Scientist: A lone arginine stands on a loop in this largely nonpolar site. The target is the Activator of Hsp90 ATPase homologue 1/2-like C-terminal domain-containing protein from Gammaproteobacteria.

Its sequence is: MDGSTTNDAVLQTTRTYPWPADTIYQAFADPERLAKWWGPNGFSNTFETFGFAEGGEWRYTMHSPDGQDFKNVCVFVELIPAEKLVIKHDSAPRFTLTITLEESNNQTLLTWTQKFEDPQVASAVRHLAEPGNEQNLDRLGENLNRSA

The starting minibinder is: SIDFDKLSEEERFLEGIKLLQKYEKELKEKKKKGEKISEEEKELFEEAISYLSGPAAPLYAMLFNQLIQ

The predicted pose of the binder on its target:
């Protein structure tokens, strides 16, 4: 049994930001901001639907720097302001992204946990997706810095 | 040979990933040896990328561009 609840299907990273948890949370909640920082370096987004509420649908197209478009269908499963977002990626590849925010000492620890439904998919994309997730969190930090 | 038209979206994605893992290994070996990739090999890689969706696809597209330099 290969990674049903362990690292085999999970990509996780953390980042500490010098902003309050609610400030970081709002960068997810605002579709104009989110569209600017979501994805690896060089990517842009067009949001077709952004129902930021529990059970709400998020449909968006990622645009690569090479001009390719990649459609995504997601659902917001759990939204706790300043604390937690759980987003299910319902188009292929299926995964659940859990983001937690833990504020202390004027800093916030963001934990980004991406759990794939199929461990084979996680294994195949890990070498690309882990660096991509780090870039995404760099872009979040840059977005927060511009808004401060 | 696999008939991609008969696969579900998730099955098509998984088969595309398998092809890309194989081609990635082969292209890396060719680049290491200084060998030129053929137009046929390039087309096969691009076709495999076309079966992907979601955030994995752009990452493989970027990898492909690095390998064909």
């Amino acid at each position: 049994m290969d990674g049903s609840t362990t690292n085999d299907a999970v990509l996780q990273t953390t980042r500490t930001y010098p902003w309050p948890a609610d400030t970081i949370y709002q960068a997810f909640a605002d579709p104009e901001r989110l569209a600017k920082w979501w994805g690896p370096n060089g990517f842009s987004n067009t949001f077709e639907t952004f129902g930021f509420a529990e059970g709400g649908e998020w449909r968006y197209t990622m645009h690569s720097p090479d001009g390719q478009d990649f459609k995504n269908v997601c659902v917001f499963v759990e939204l706790i302001p300043a604390e937690k977002l759980v987003i299910k990626h319902d188009s292929a590849p299926r995964f659940t992204l859990t983001i937690t925010l833990e504020e202390s000492n004027n800093q916030t620890l963001l934990t980004w946990t991406q759990k794939f439904e199929d461990p084979q998919v996680a294994s195949a994309v890990r070498h690309l997706a882990e660096p991509g997730n780090e870039q995404n969190l760099d872009r979040l930090g840059e977005n927060l810095n511009r808004s401060a | 040979s696999i008939d991609f038209d008969k696969l579900s979206e998730e099955e098509r994605f998984l088969e595309g990933i398998k092809l890309l893992q194989k081609y990635e290994k082969e292209l890396k070996e060719k680049k290491k040896k200084g060998e030129k990739i053929s137009e046929e090999e390039k087309e096969l890689f691009e076709e495999a990328i076309s079966y992907l969706s979601g955030p994995a696809a752009p990452l493989y597209a970027m990898l492909f561009n690095q390998l064909i330099q």

Colleague: The binder meets it mainly through helices 1 and 3. All structures and binding effects here are computed, not measured. Each candidate is compared with the parent, the best design so far.

Scientist: Is Phe13Leu, in binder helix 1, favourable or unfavourable?

Colleague: Unfavourable, as predicted. The ring packs against target Pro93 and Val121, whereas with leucine the complex cannot be modelled reliably. Phe13 stays.

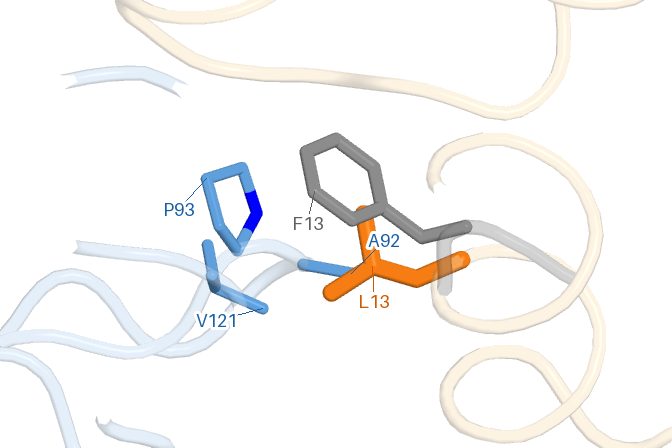
Phe13Leu by target Ala92, Pro93 and Val121, with the old side chain gray, the new orange and the target blue. Throughout, dashed lines are the polar contacts of just the one model drawn; only those that persist from model to model count as bonds in the text.

Scientist: Which way does affinity move with Leu14Met plus Tyr60Trp?

Colleague: It is predicted to stay put. In helix 1, methionine trades target Gln120 for Val121. In helix 3, tryptophan keeps target Leu128 and adds His127, but loses tyrosine's hydrogen bond to the Ala124 backbone. Neither is kept.

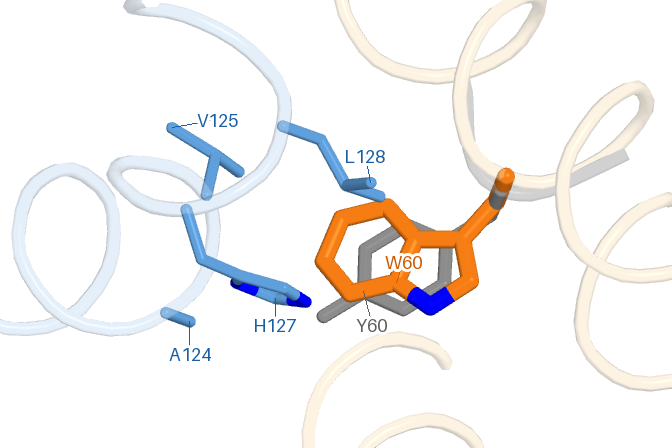
Tyr60Trp by target Ala124, Val125, His127 and Leu128.

Scientist: Briefly, Phe13Trp and binding?

Colleague: No real predicted effect. The larger ring adds target Ala92 and Val125, and binder Glu10 gains a salt bridge to target Arg94. These extra contacts bring no evident benefit, so the parent stands.

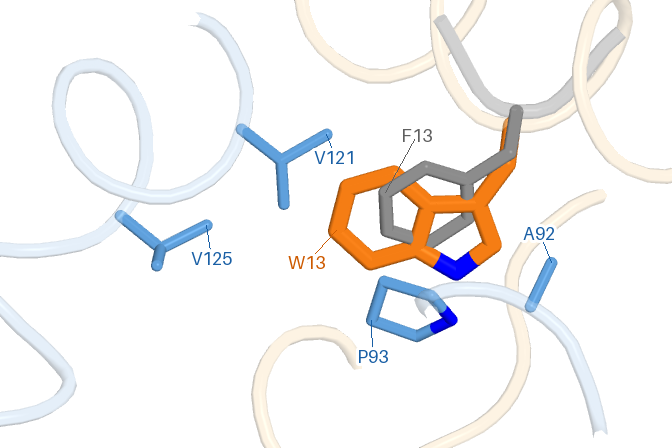
Phe13Trp by target Ala92, Pro93, Val121 and Val125.

Scientist: Is Glu10Gln with Tyr60Arg an upgrade?

Colleague: No, a predicted downgrade, with no trustworthy model of the complex. Glu10, in helix 1, only grazes target Arg94's loop, while Tyr60 lies on target Leu128. Arginine may suit that greasy neighbour poorly, but either replacement could be responsible.

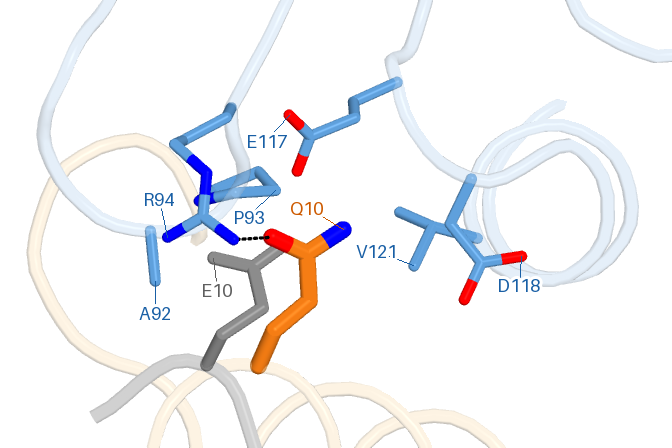
Glu10Gln by target Ala92, Pro93, Arg94, Glu117, Asp118 and Val121.

Scientist: Do Leu14Asn and Pro55Ser leave binding better or worse?

Colleague: Neither; it is computed as about equal. Asparagine leaves target Gln120 and just brushes Val121. Serine, early in helix 3, exchanges packing on target Phe95 for a backbone hydrogen bond to Asn72. The parent remains.

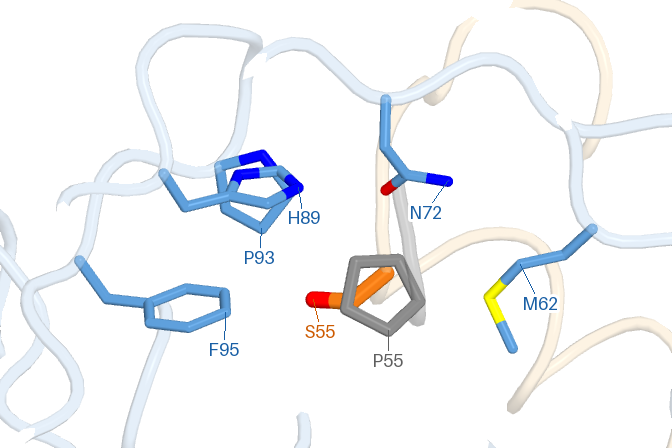
Pro55Ser by target Met62, Asn72, His89, Pro93 and Phe95.

Scientist: Are Leu59Phe and Leu63Asn, in helix 3, favourable together?

Colleague: They look neutral in the prediction. Phenylalanine keeps target Pro40 and Leu128 and reaches Gly132 and Gln135, while asparagine lets go of Leu128. Gain may offset loss, and neither is adopted.

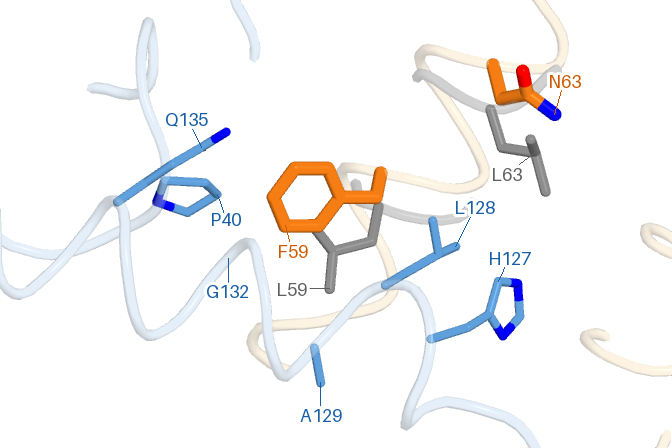
Leu59Phe and Leu63Asn by target Pro40, His127, Leu128, Ala129, Gly132 and Gln135.

Scientist: Where does affinity go with Ile17Leu and Met62Gln?

Colleague: Sharply upward in the prediction, making this the parent. In helix 1, leucine adds target Val121 to Ala124. In helix 3, methionine's packing on target Phe43 gives way to glutamine's hydrogen bonds with the Asn41 backbone and Gln135, plausibly satisfying a polar rim. Binder Ile49 also meets target Phe70, and binder Gly54 bonds to target Lys71, backbone to backbone. The credit cannot be divided between the replacements.

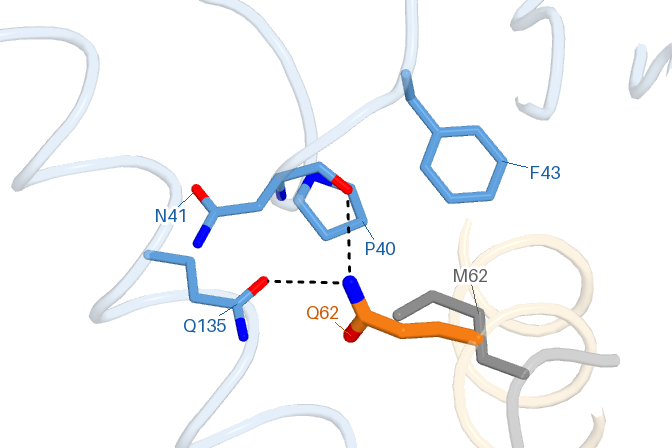
Met62Gln by target Pro40, Asn41, Phe43 and Gln135.

Scientist: What does Ala57Val, in helix 3, do for binding?

Colleague: It is predicted to impair it. Both residues touch target Phe70, but the new Ile49 and Gly54 contacts vanish. The branched side chain probably crowds this spot, so valine is dropped.

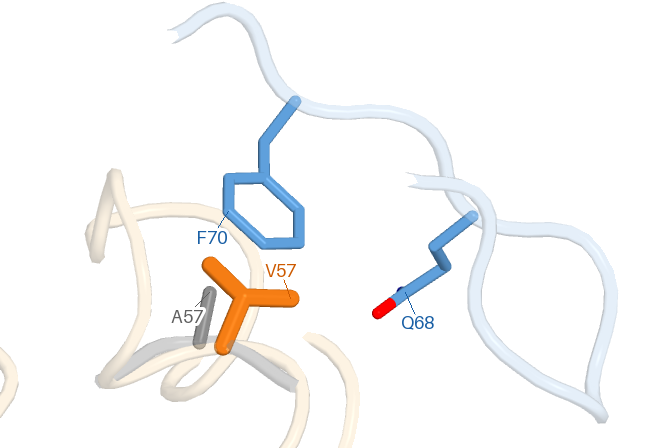
Ala57Val by target Gln68 and Phe70.

Scientist: Does Glu10Lys count as an upgrade?

Colleague: No, a modelled downgrade. In this parent, glutamate forms a salt bridge with target Arg94; lysine loses it and merely skims target Glu117. A positive charge likely sits badly beside arginine.

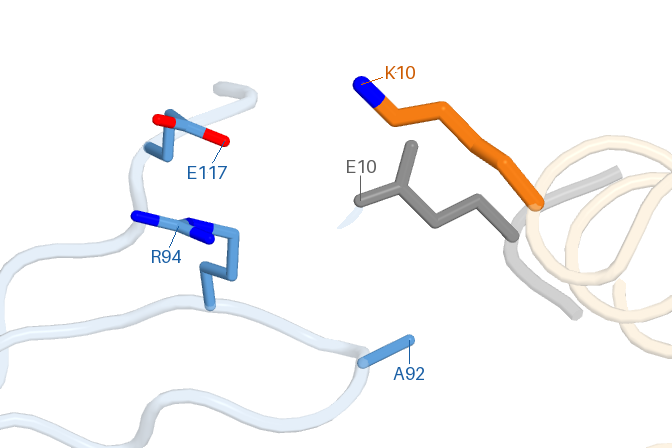
Glu10Lys by target Ala92, Arg94 and Glu117.

Scientist: Is binding better or worse with Gln62Leu?

Colleague: Far worse, by prediction. Leucine cannot make glutamine's hydrogen bonds and hardly reaches target Asn41 or Phe43. This single change suggests that the amide matters greatly, and Gln62 stays.

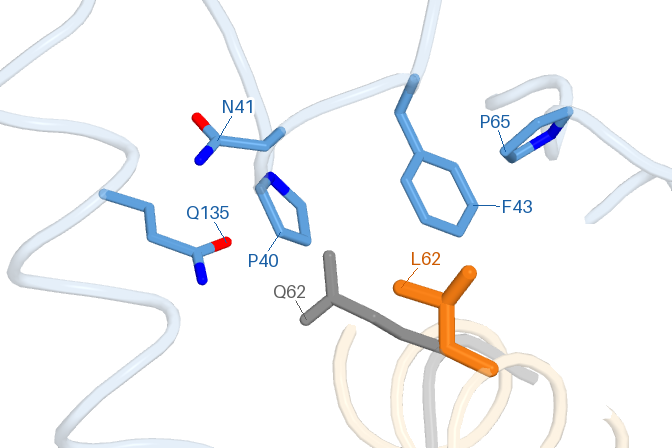
Gln62Leu by target Pro40, Asn41, Phe43, Pro65 and Gln135.

Scientist: Would Pro55Val be favourable or unfavourable?

Colleague: Neither; it is computed as neutral. Valine retains target Phe95, loses His89 and bonds through its backbone to Asn72. Like serine, it has a backbone NH that proline lacks, which may compensate. Proline remains.

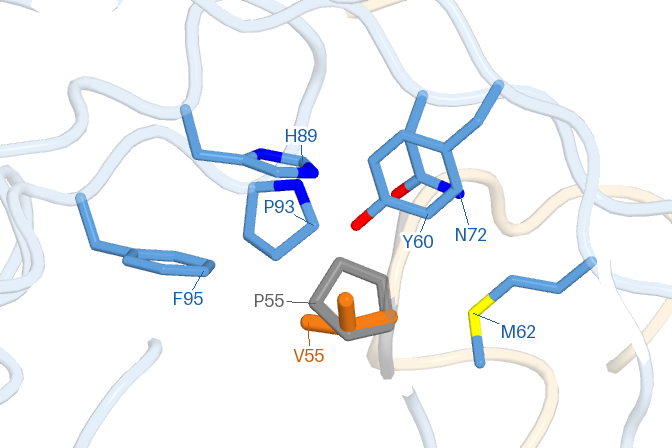
Pro55Val by target Tyr60, Met62, Asn72, His89, Pro93 and Phe95.

Scientist: Which direction does Leu63Gly take affinity?

Colleague: Steeply downward in the prediction. Leucine rests on target Leu128, and with glycine no dependable binding arrangement emerges. Asparagine lost that contact without overall harm, though alongside Leu59Phe, so glycine may also loosen helix 3.

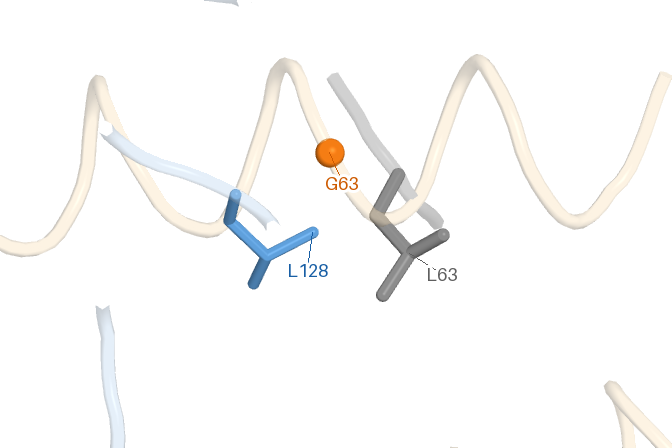
Leu63Gly by target Leu128.

Scientist: In short, Glu10Asp and binding?

Colleague: A predicted improvement, giving a new parent. Aspartate keeps the salt bridge to target Arg94 and also packs against it. Binder Glu9 now pairs with Arg94 too, touches target Ser91 and bonds to the Ala92 backbone. The shorter acid may let both engage the loop.

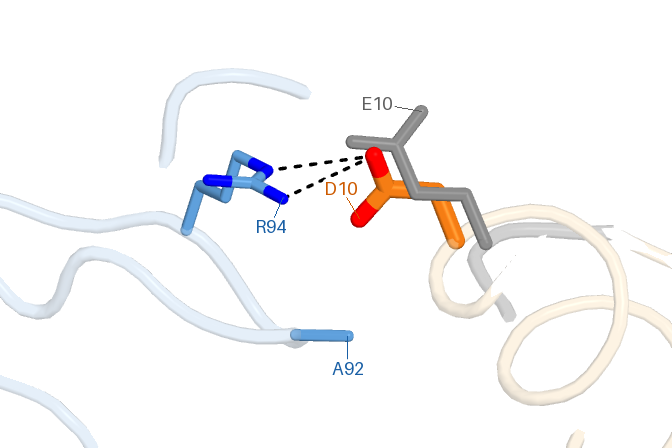
Glu10Asp by target Ala92 and Arg94.

Scientist: Is Phe13Leu an upgrade on this parent?

Colleague: No, a predicted downgrade. Leucine holds target Pro93 and Val121 but loses Ala92, and Glu9's new contacts disappear. The ring may help seat helix 1 here, and it stays.

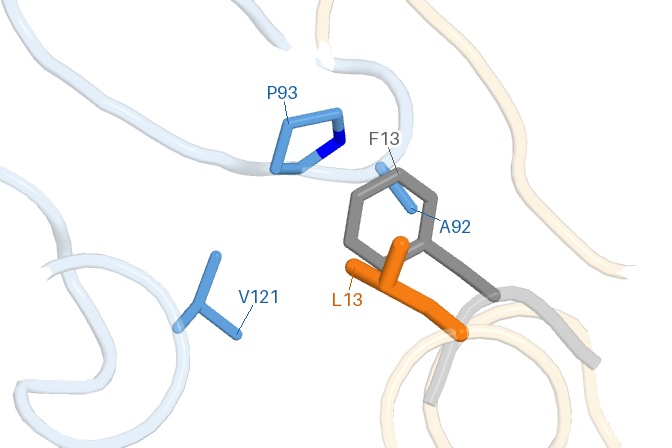
Phe13Leu by target Ala92, Pro93 and Val121.

Scientist: Does Ala61Val, in helix 3, leave binding better or worse?

Colleague: Better, as modelled, and it is carried forward. Alanine touches only target Phe70, whereas valine spans Phe70 and Phe43, probably filling nonpolar space by the two rings. Binder Pro58 also gains target Pro40.

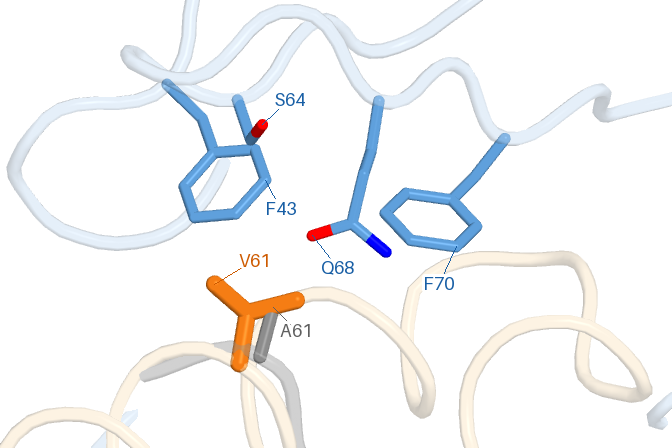
Ala61Val by target Phe43, Ser64, Gln68 and Phe70.

Scientist: Is Glu9Asp, in helix 1, favourable?

Colleague: It looks neutral computationally. The shorter acid loses target Ser91, the Ala92 hydrogen bond and the Arg94 salt bridge. The contacts don't explain why that costs so little. Glu9 stays.

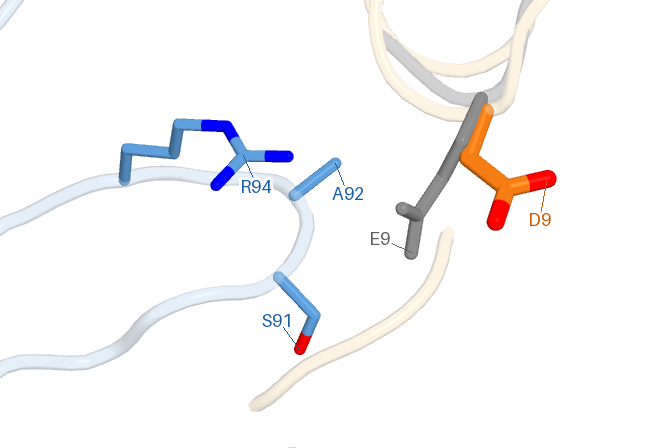
Glu9Asp by target Ser91, Ala92 and Arg94.

Scientist: How does affinity move with Ala57Gly?

Colleague: Upward in the prediction, so this becomes the parent. Alanine packs on target Phe70, which glycine scarcely touches, so no added contact explains it. Given valine's result, less bulk may let helix 3 settle more comfortably.

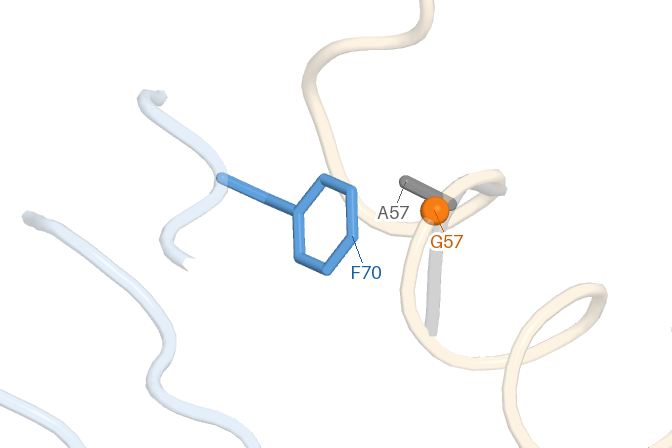
Ala57Gly by target Phe70.

Scientist: And Phe13Leu's effect on binding now?

Colleague: Essentially none is predicted. Leucine keeps target Ala92, Pro93 and Val121, and binder Leu17 reaches target Val125. The surrounding interface may now make the ring less necessary, though Phe13 is retained.

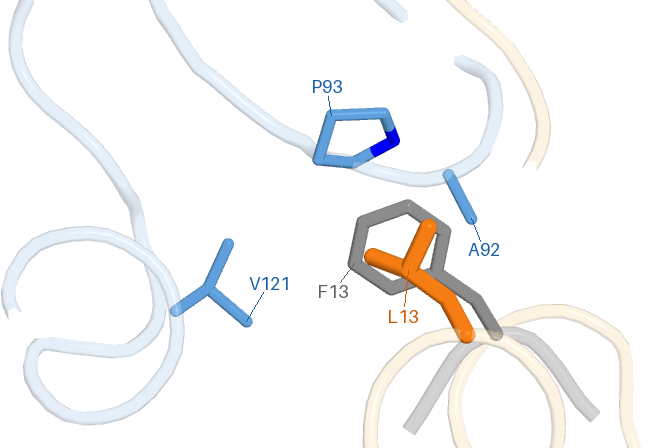
Phe13Leu by target Ala92, Pro93 and Val121.

Scientist: Is Glu9Asp an upgrade in this background?

Colleague: No, more of a predicted sidegrade. Aspartate again loses target Ser91 and Arg94 and only grazes Ala92. Binder Asp10 may be partner enough for the arginine. The parent stands.

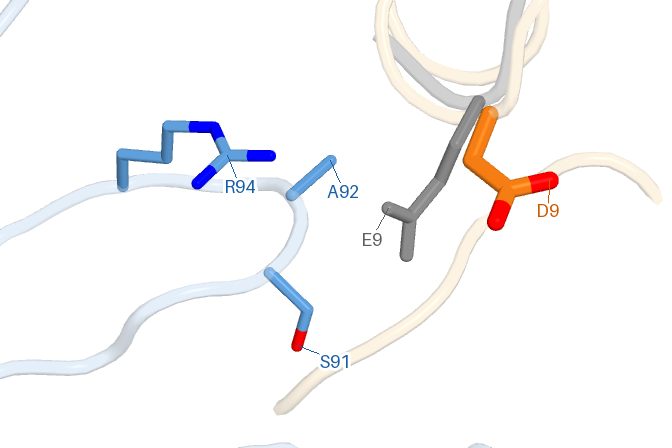
Glu9Asp by target Ser91, Ala92 and Arg94.

Scientist: Which design comes out best?

Colleague: The one carrying Glu10Asp, Ile17Leu, Ala57Gly, Ala61Val and Met62Gln. It is predicted to bind far better than the start, with a confidently modelled interface.

Its sequence is: SIDFDKLSEDERFLEGLKLLQKYEKELKEKKKKGEKISEEEKELFEEAISYLSGPAGPLYVQLFNQLIQ

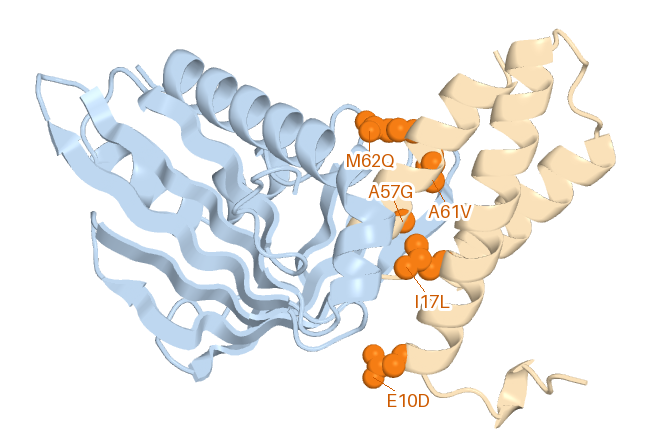
The final complex, with the target pale blue, the binder pale orange and side chains that differ from the start as orange spheres.

Scientist: So what does this target want from a binder?

Colleague: The predictions favour nonpolar packing bordered by well-placed polar groups. On binder helix 1, that means an acid at 10, preferably aspartate, for target Arg94, and hydrophobic residues at 13 and 17 over target Pro93, Val121 and Ala124. An aromatic ring at 13 is the safer choice across backgrounds.

On helix 3, they favour glycine at 57 beside target Phe70, valine at 61 against target Phe43 and Phe70, and glutamine at 62 for target Asn41 and Gln135. Binder Leu59, Tyr60 and Leu63 cover target Leu128, while positions 9, 14 and 55 appear more tolerant. The predictions argue against lysine at 10, added bulk at 57, leucine at 62 and glycine at 63.